# A helical minibinder against flagellar FliJ

The starting design was a 92-residue minibinder that laid its first and third helices against a helical stretch of the flagellar protein FliJ from Eubacteriales.

Target sequence: MKKFHFRLEQVLQQKIKQEEQALLEQAKAQEEYSRCEKELAATRDKLEESYQTAQLGLRPEDQLYMLMFRDSLRELRERQMRNLQRANEILQNRIKISMKARQERKIFEKLKEKQLMEYRELQLFLEQKEIDELATMSYARGTHQSGVF

Starting design: SEEIEREVARVFELFQLVDDAFKQINRAEGEMEEAAGGGERGERRAAKAAAKIRRLRRKKRGIARVLREEIKFPGLPPRLVALARRIIRRAA

Backbone model:
């Protein structure tokens, strides 16, 4: 255990850093997607609210104003829908990058765990061999000194 | 002037029909999004809403075609024609 050195430790640390950066970029993309989603929801609420307002008794000028207002909101909604779609595409791309970075990091972590286990097994084997050699030397001396019956 | 007033009233009627189509589409889109991801039942509801949206979009386009012809009438208020052109483009 004391002298175990994972030969690919520098590569593992690189993969850890790459995963951390990918997660940061994913979080930024998620935040932007959420912002676009809230923005679109607010515009949809304004449109629904405008439909709840009775137009009965409105003068033609007032009816025209309300129709223009709704048209402006619809134009805004269309832009916001495109913004949301773009934000989602970026987010999905960042998720894919993060999943790949996680998989790569896990590969090197498992390799490190396997090499550590092999190292531990080797150390135990060498300790047992040393003990067996000491016992053999003691037995050989004792056997040599034993007389016959 | 009386003929112009009748044509203005006709254009407002078409505006209301288009506006109602937009309203129904907006509500159906909300239904489709709410149903999405709800398993097989949710997917069936979303498909129903999608079919309704397609029908409403066809109706909207039809109303827009009528509106396009109506605004060719000479003497209509410029602001009315300008709004109609915006609505026609958006309804396409």
């Amino acid at each position: 255990m004391k002298k175990f050195h994972f030969r690919l430790e520098q590569v593992l640390q690189q993969k850890i850093k790459q995963e951390e950066q990918a997660l940061l970029e994913q979080a930024k993309a998620q935040e932007e997607y959420s912002r676009c989603e809230k923005e679109l929801a607010a515009t949809r609420d304004k449109l629904e609210e405008s439909y709840q307002t009775a137009q009965l008794g409105l003068r033609p000028e007032d009816q025209l104003y309300m129709l223009m207002f709704r048209d402006s909101l619809r134009e805004l909604r269309e832009r916001q829908m495109r913004n949301l779609q773009r934000a989602n595409e970026i987010l999905q791309n960042r998720i894919k990058i993060s999943m790949k970075a996680r998989q790569e990091r896990k590969i090197f972590e498992k390799l490190k765990e396997k090499q550590l286990m092999e190292y531990r097994e080797l150390q135990l084997f060498l300790e047992q061999k040393e003990i067996d050699e000491l016992a053999t030397m003691s037995y050989a001396r004792g056997t040599h000194q034993s007389g016959v019956f | 002037s009386e003929e112009i007033e009748r044509e203005v009233a006709r254009v407002f009627e078409l505006f209301q029909l288009v506006d109602d189509a937009f309203k129904q589409i907006n509500r159906a889109e909300g239904e489709m999004e709410e149903a999405a991801g709800g398993g097989e039942r949710g997917e069936r509801r979303a498909a129903k809403a999608a079919a309704k949206i397609r029908r409403l979009r066809r109706k909207k386009r039809g109303i827009a075609r009528v509106l396009r012809e109506e605004i060719k009438f000479p003497g209509l208020p410029p602001r009315l024609v300008a709004l109609a052109r915006r609505i026609i483009r958006r309804a396409a």

The binder's Phe12, Phe15 and Leu83 covered a hydrophobic patch around the target's Leu64, Leu67 and Met68. Binder Asp19 formed salt bridges with target Arg70 and Arg74, while binder Arg86 and Arg90 paired with an acidic strip that included target Asp71 and Glu75. All structures and effects described here were computed, and none was measured.

## The hydrophobic patch and helix 1

The first step combined F12L and L83F. Phe12 had rested on the target's Pro60, Gln63, Leu64 and Leu67, and Leu83 on its Leu64 and Met68. The variant was a far better predicted binder, and both mutations were kept. Leu12 gave up target Leu67, while Phe83 reached that residue and Asp71 as well as Leu64 and Met68. The patch may have been better covered by a ring from helix 3, though neither mutation was tested alone.

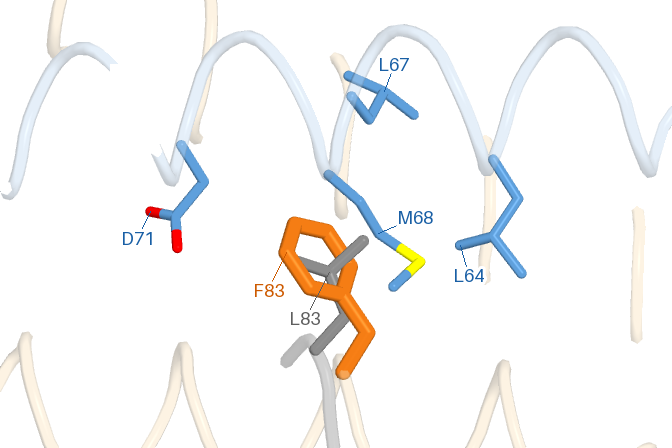
L83F beside target Leu64, Leu67, Met68 and Asp71, with the old side chain gray, the new one orange and target residues blue. The close-ups each come from a single predicted structure, whose polar contacts are dashed; the text counts only contacts that most of the models share.

Next came F15L and G30E. Phe15 had lain against target Leu64 and Leu67, and Gly30 had no lasting contact. The calculation favored the pair, giving a new best design so far. Leu15 only grazed target Leu67, Glu30 brushed target Arg44, and binder Asn26 settled against target Arg77. These contacts explain little, but replacing glycine may have steadied the helix.

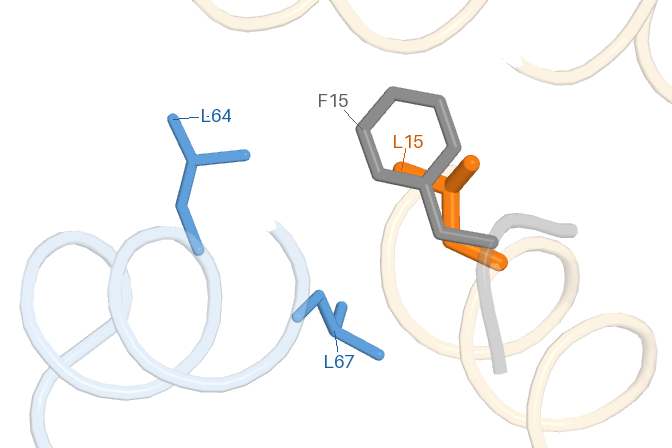
F15L with target Leu64 and Leu67.

K23E and E33D changed a lysine lying on target Tyr51 and a glutamate just within reach of target Arg44. By the model, binding was about equally likely, so neither was kept. Glu23 stayed on Tyr51 and formed salt bridges with target Arg74 and Arg77, while Asp33 had no stable partner. Binder Asn26 lost its hydrogen bond to Arg77, perhaps offsetting the gain.

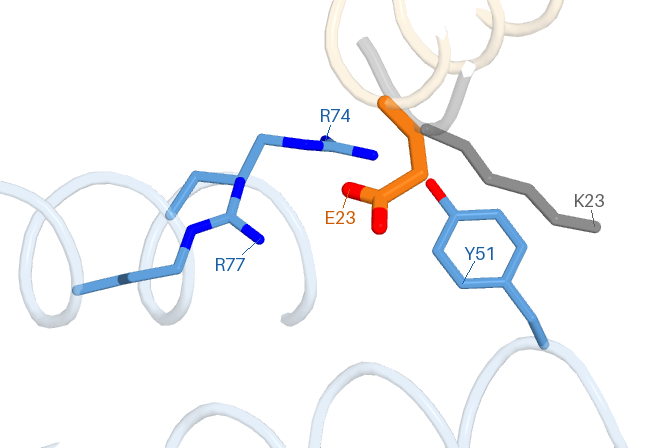
K23E among target Tyr51, Arg74 and Arg77.

The following step made L15R, L80Q and F83D. Leu15 had skimmed target Leu67, Leu80 had touched target Leu64, and Phe83 had spanned the patch. The calculation strongly disfavored the variant, which was dropped. It could not be placed reliably on the target, plausibly because polar and charged groups now faced hydrocarbon, with Asp83 also near target Asp71.

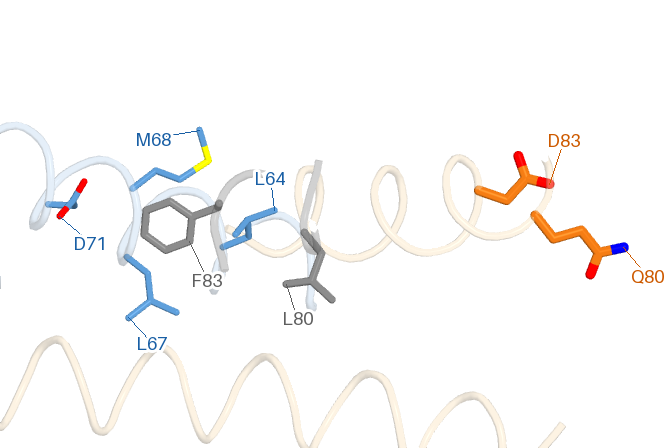
F83D and L80Q laid onto the earlier pose, near target Leu64, Leu67, Met68 and Asp71.

K23R and E33H again replaced the binder residues beside target Tyr51 and Arg44. The result was neither a better nor a poorer predicted binder and was set aside. Arg23 kept the Tyr51 contact and added a salt bridge to target Glu48, while His33 made no steady contact. An extra charge pair at this site seemed to be worth little.

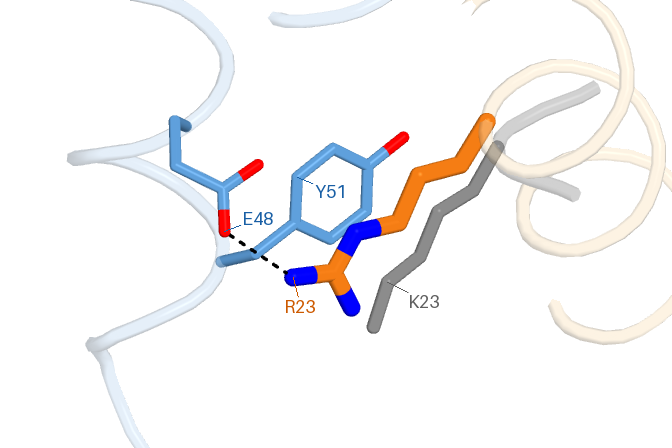
K23R with target Glu48 and Tyr51.

## Helix 3, the patch and the charged center

L80Y and F83Q altered the leucine on target Leu64 and the ring lying across target Leu64, Leu67, Met68 and Asp71. The calculation showed no real preference, and the best design so far stood. Gln83 touched only Leu64 and Met68, but Tyr80 lay against the target's Pro60, Glu61 and Leu64, hydrogen bonding to Glu61 and the Pro60 backbone. Binder Arg79 also paired with Glu61. These gains may have paid for the lost ring.

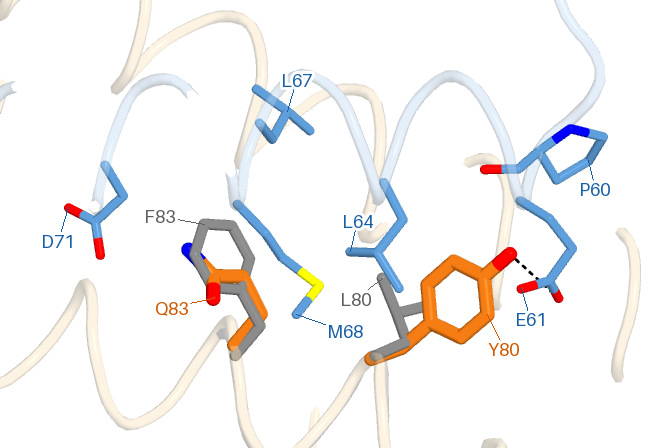
F83Q and L80Y with target Pro60, Glu61, Leu64, Leu67, Met68 and Asp71.

R86W and R90N removed two arginines. Arg86 had paired with target Asp71 and Glu75, and Arg90 with Asp71 while lying close to the positive target Arg74. The variant was about as likely to bind, by the model, and was not retained. Trp86 hydrogen bonded to Asp71 and leaned on Glu75, which Asn90 only brushed. These contacts and reduced repulsion may have balanced the missing salt bridges.

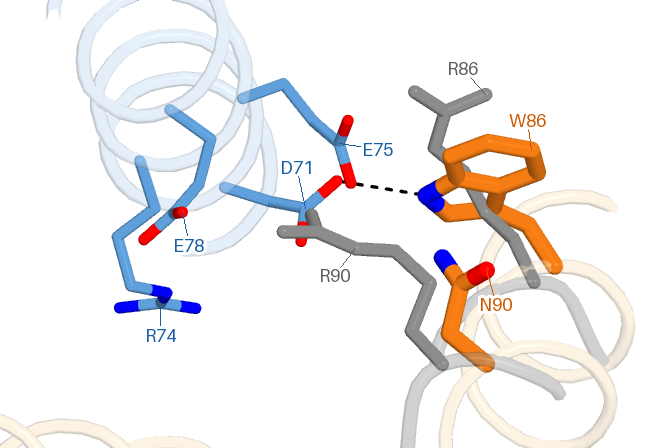
R86W and R90N facing target Asp71, Arg74, Glu75 and Glu78.

Q16K, F83I and R90K came together. Gln16 had lightly touched target Leu67 and Arg70, Phe83 had covered the patch, and Arg90 had paired with target Asp71. This was a poorer predicted binder and was discarded. Lys16 hydrogen bonded to target Gln63 and Lys90 paired with target Asp71 and Glu75, but Ile83 reached neither Leu67 nor Asp71. Thinner coverage of the patch, with no compensation from position 80, was a possible cause.

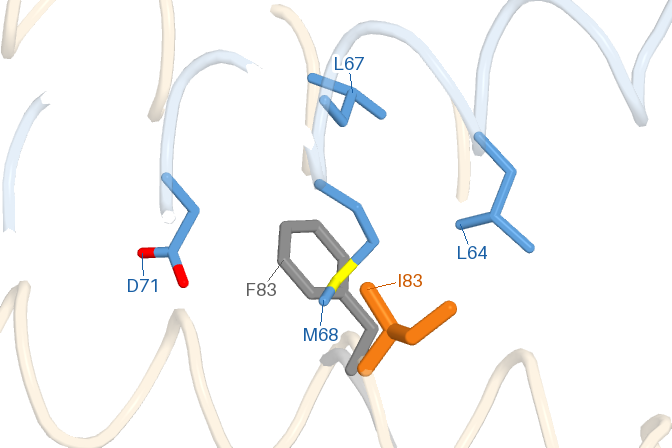
F83I against target Leu64, Leu67, Met68 and Asp71.

Another step joined D19F to F83M. Asp19 had touched target Leu67 and paired with target Arg70 and Arg74, next to the patch under Phe83. By the model, the variant was far less likely to bind, and it was dropped. No dependable pose emerged, so contacts cannot explain the result. Losing the negative charge, the ring at 83 or both could have been responsible.

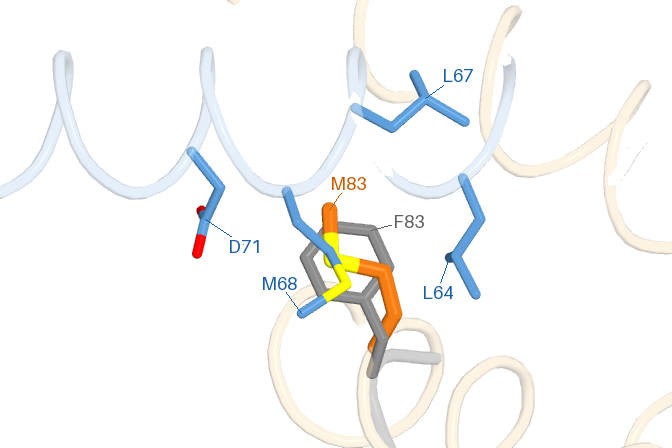
F83M laid onto the earlier pose, with target Leu64, Leu67, Met68 and Asp71.

L12V and F83V shortened the leucine on target Pro60, Gln63 and Leu64 and the phenylalanine across the patch. The calculation disfavored them, and neither was kept. Val12 only grazed Gln63, and Val83 held just target Leu64 and Met68, although binder Ile87 now met target Leu67. The valines were probably too short to fill the space, and valine also suits helices less well.

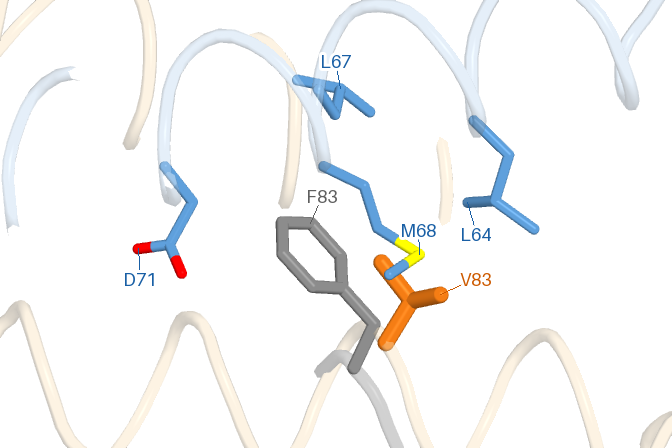
F83V beside target Leu64, Leu67, Met68 and Asp71.

## Around the target's arginines

D19F was then combined with F22Y and L80D. Asp19 had paired with target Arg70 and Arg74, Phe22 had lain along Arg74, and Leu80 had sat on target Leu64. A far poorer predicted binder resulted, leaving the best design so far unchanged. Its placement was too uncertain to give contacts. Removing an acid from the arginines and adding one beside a leucine were both plausible costs.

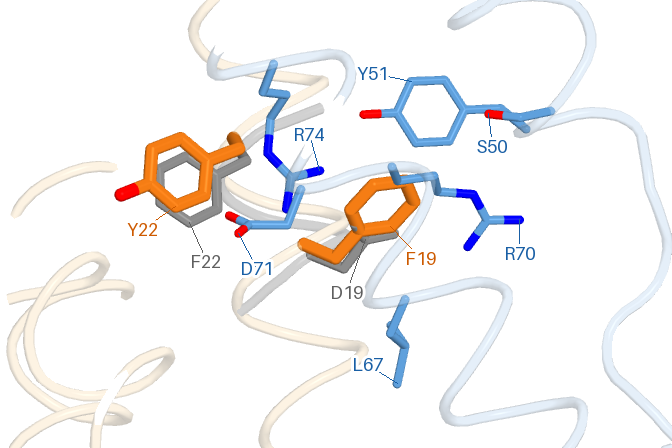
D19F and F22Y laid onto the earlier pose, near target Tyr51, Leu67, Arg70, Asp71 and Arg74.

F22Q, R27Y and R90K followed. Phe22 had rested on target Arg74, Arg27 had paired with target Glu48, and Arg90 had paired with target Asp71 close to Arg74. The variant was more likely to bind, by the model, and all three mutations were carried forward. Gln22 still lay on Arg74, Tyr27 packed against and hydrogen bonded to Glu48, and Lys90 held Asp71 without crowding Arg74. Binder Asp19 also gained a backbone hydrogen bond with Arg74. Less repulsion may have helped, but R90K had also appeared in a disfavored variant, and no single mutation can be credited.

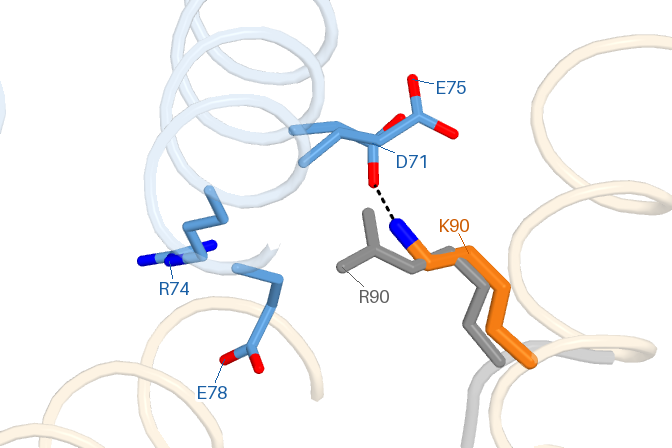
R90K with target Asp71, Arg74, Glu75 and Glu78.

K23Q and R79L replaced the lysine on target Tyr51 and an arginine at the fringe of target Leu64 and Met68. The calculation rated the variant about level, and it was not adopted. Gln23 kept Tyr51 and hydrogen bonded to target Arg74, while Leu79 settled onto the patch. Binder Asp19 traded some contact with the target arginines for hydrogen bonds to Tyr51, suggesting a rearrangement without net gain.

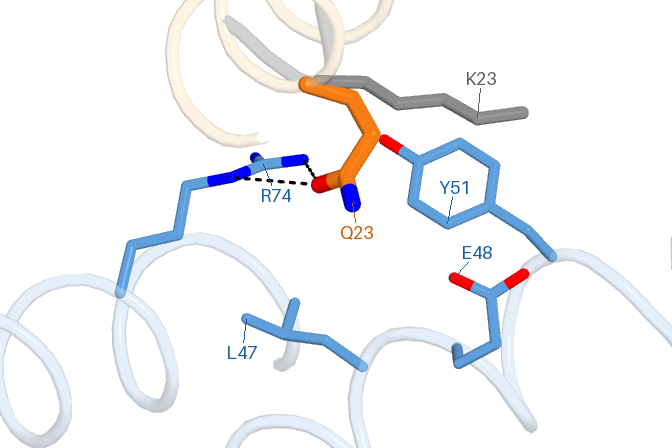
K23Q among target Leu47, Glu48, Tyr51 and Arg74.

The next step made D19Y, K23L and N26Q. Asp19 had bridged target Arg70 and Arg74, Lys23 had touched target Tyr51, and Asn26 had hydrogen bonded to target Arg77. The set was heavily disfavored by the calculation and dropped. Leu23 and Gln26 preserved their predecessors' contacts, whereas Tyr19 lay against Tyr51, Arg70 and Arg74 without salt bridges. The missing charge was the likeliest cause, though binder Tyr27 also lost target Glu48.

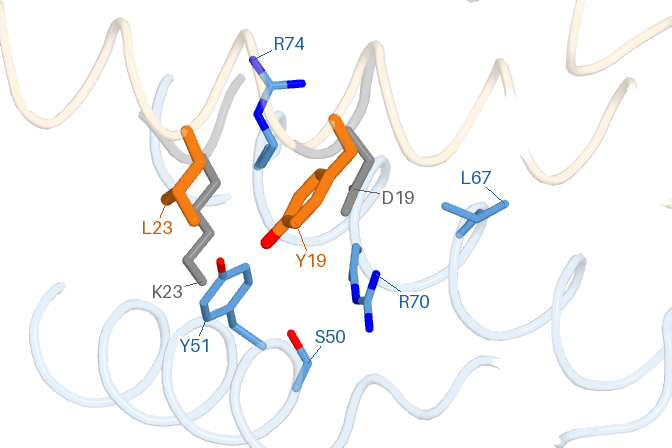
D19Y and K23L with target Ser50, Tyr51, Leu67, Arg70 and Arg74.

D19Y was also paired with L80M, changing the aspartate at the target arginines and the leucine on target Leu64. By the model, this variant was less likely to bind, and it was not kept. Tyr19 touched target Tyr51, Leu67 and Arg70, while Met80 scarcely reached Leu64. Aromatic packing again seemed an inadequate substitute for charge pairing.

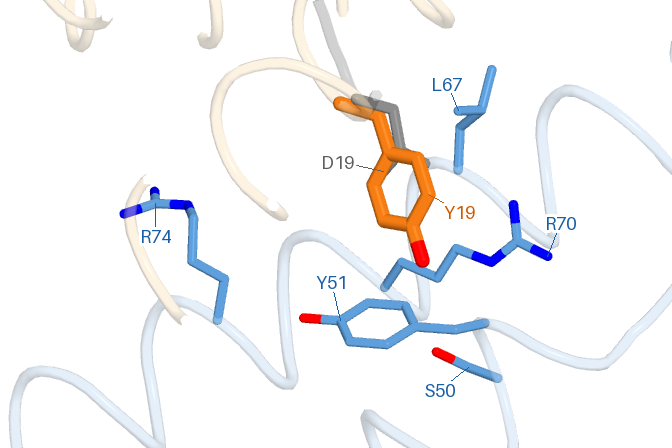
D19Y beside target Ser50, Tyr51, Leu67, Arg70 and Arg74.

D19V and E29L removed two acids. Asp19 had paired with target Arg70 and Arg74, and Glu29 with target Arg77, near target Glu78. The variant was a much poorer predicted binder and was discarded. It took a different pose, with Val19 on target Ile131 and Leu29 on target Arg120. Without these charges, helix 1 probably no longer matched the original site.

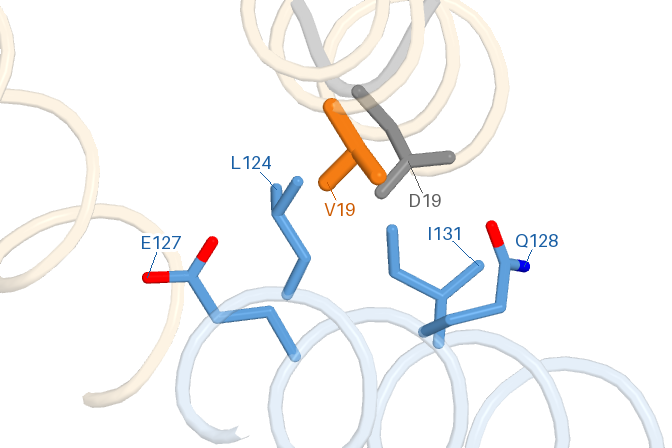
D19V with the old binder laid onto the new pose, near target Leu124, Glu127, Gln128 and Ile131.

## The rim of the patch

Q16Y and R79Y replaced a glutamine hydrogen bonded to target Gln63 and the arginine skimming target Leu64 and Met68. The variant was a comparable predicted binder, and the best design so far stood. Tyr16 lay on target Gln63 and Leu67, and Tyr79 on Leu64. The added packing may only have made up for the lost hydrogen bond.

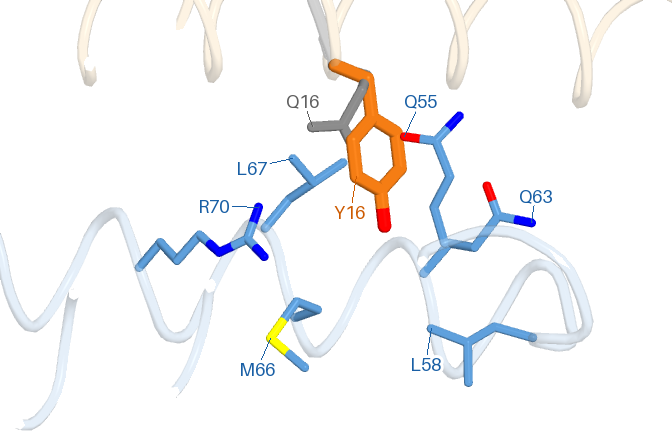
Q16Y with target Gln55, Leu58, Gln63, Met66, Leu67 and Arg70.

## The whole interface

The best design overall carried F12L, F15L, F22Q, R27Y, G30E, L83F and R90K. It was a far better predicted binder than the start, and its interface was modelled with confidence.

Final design: SEEIEREVARVLELLQLVDDAQKQINYAEEEMEEAAGGGERGERRAAKAAAKIRRLRRKKRGIARVLREEIKFPGLPPRLVAFARRIIRKAA

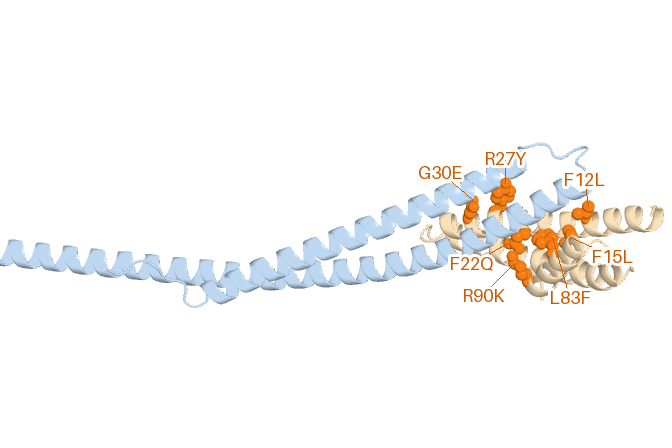
The final complex, with the target pale blue, the binder pale orange and side chains that differ from the start as orange spheres.

Because mutations always came in groups, preferences at single positions are inferences. The predictions most consistently favored aspartate at binder position 19, paired with target Arg70 and Arg74. Over the hydrophobic patch they favored the binder's Phe83, flanked by Leu12 and Leu80. The only variant that gave up that ring without a predicted cost had Gln83 together with Tyr80.

Elsewhere, the favored design offered hydrogen-bonding or oppositely charged partners: binder Asn26 and Glu29 for target Arg77, Tyr27 for target Glu48, Glu30 and Glu33 for target Arg44, and Arg86 and Lys90 for the acidic strip. Binder positions 23, 33, 79, 86 and 90 tolerated varied side chains, and added contacts often brought no predicted gain. The predictions argued against hydrophobic or aromatic residues at 19, branched valine or isoleucine at 83, and acids at 80 or 83 facing the hydrophobic patch.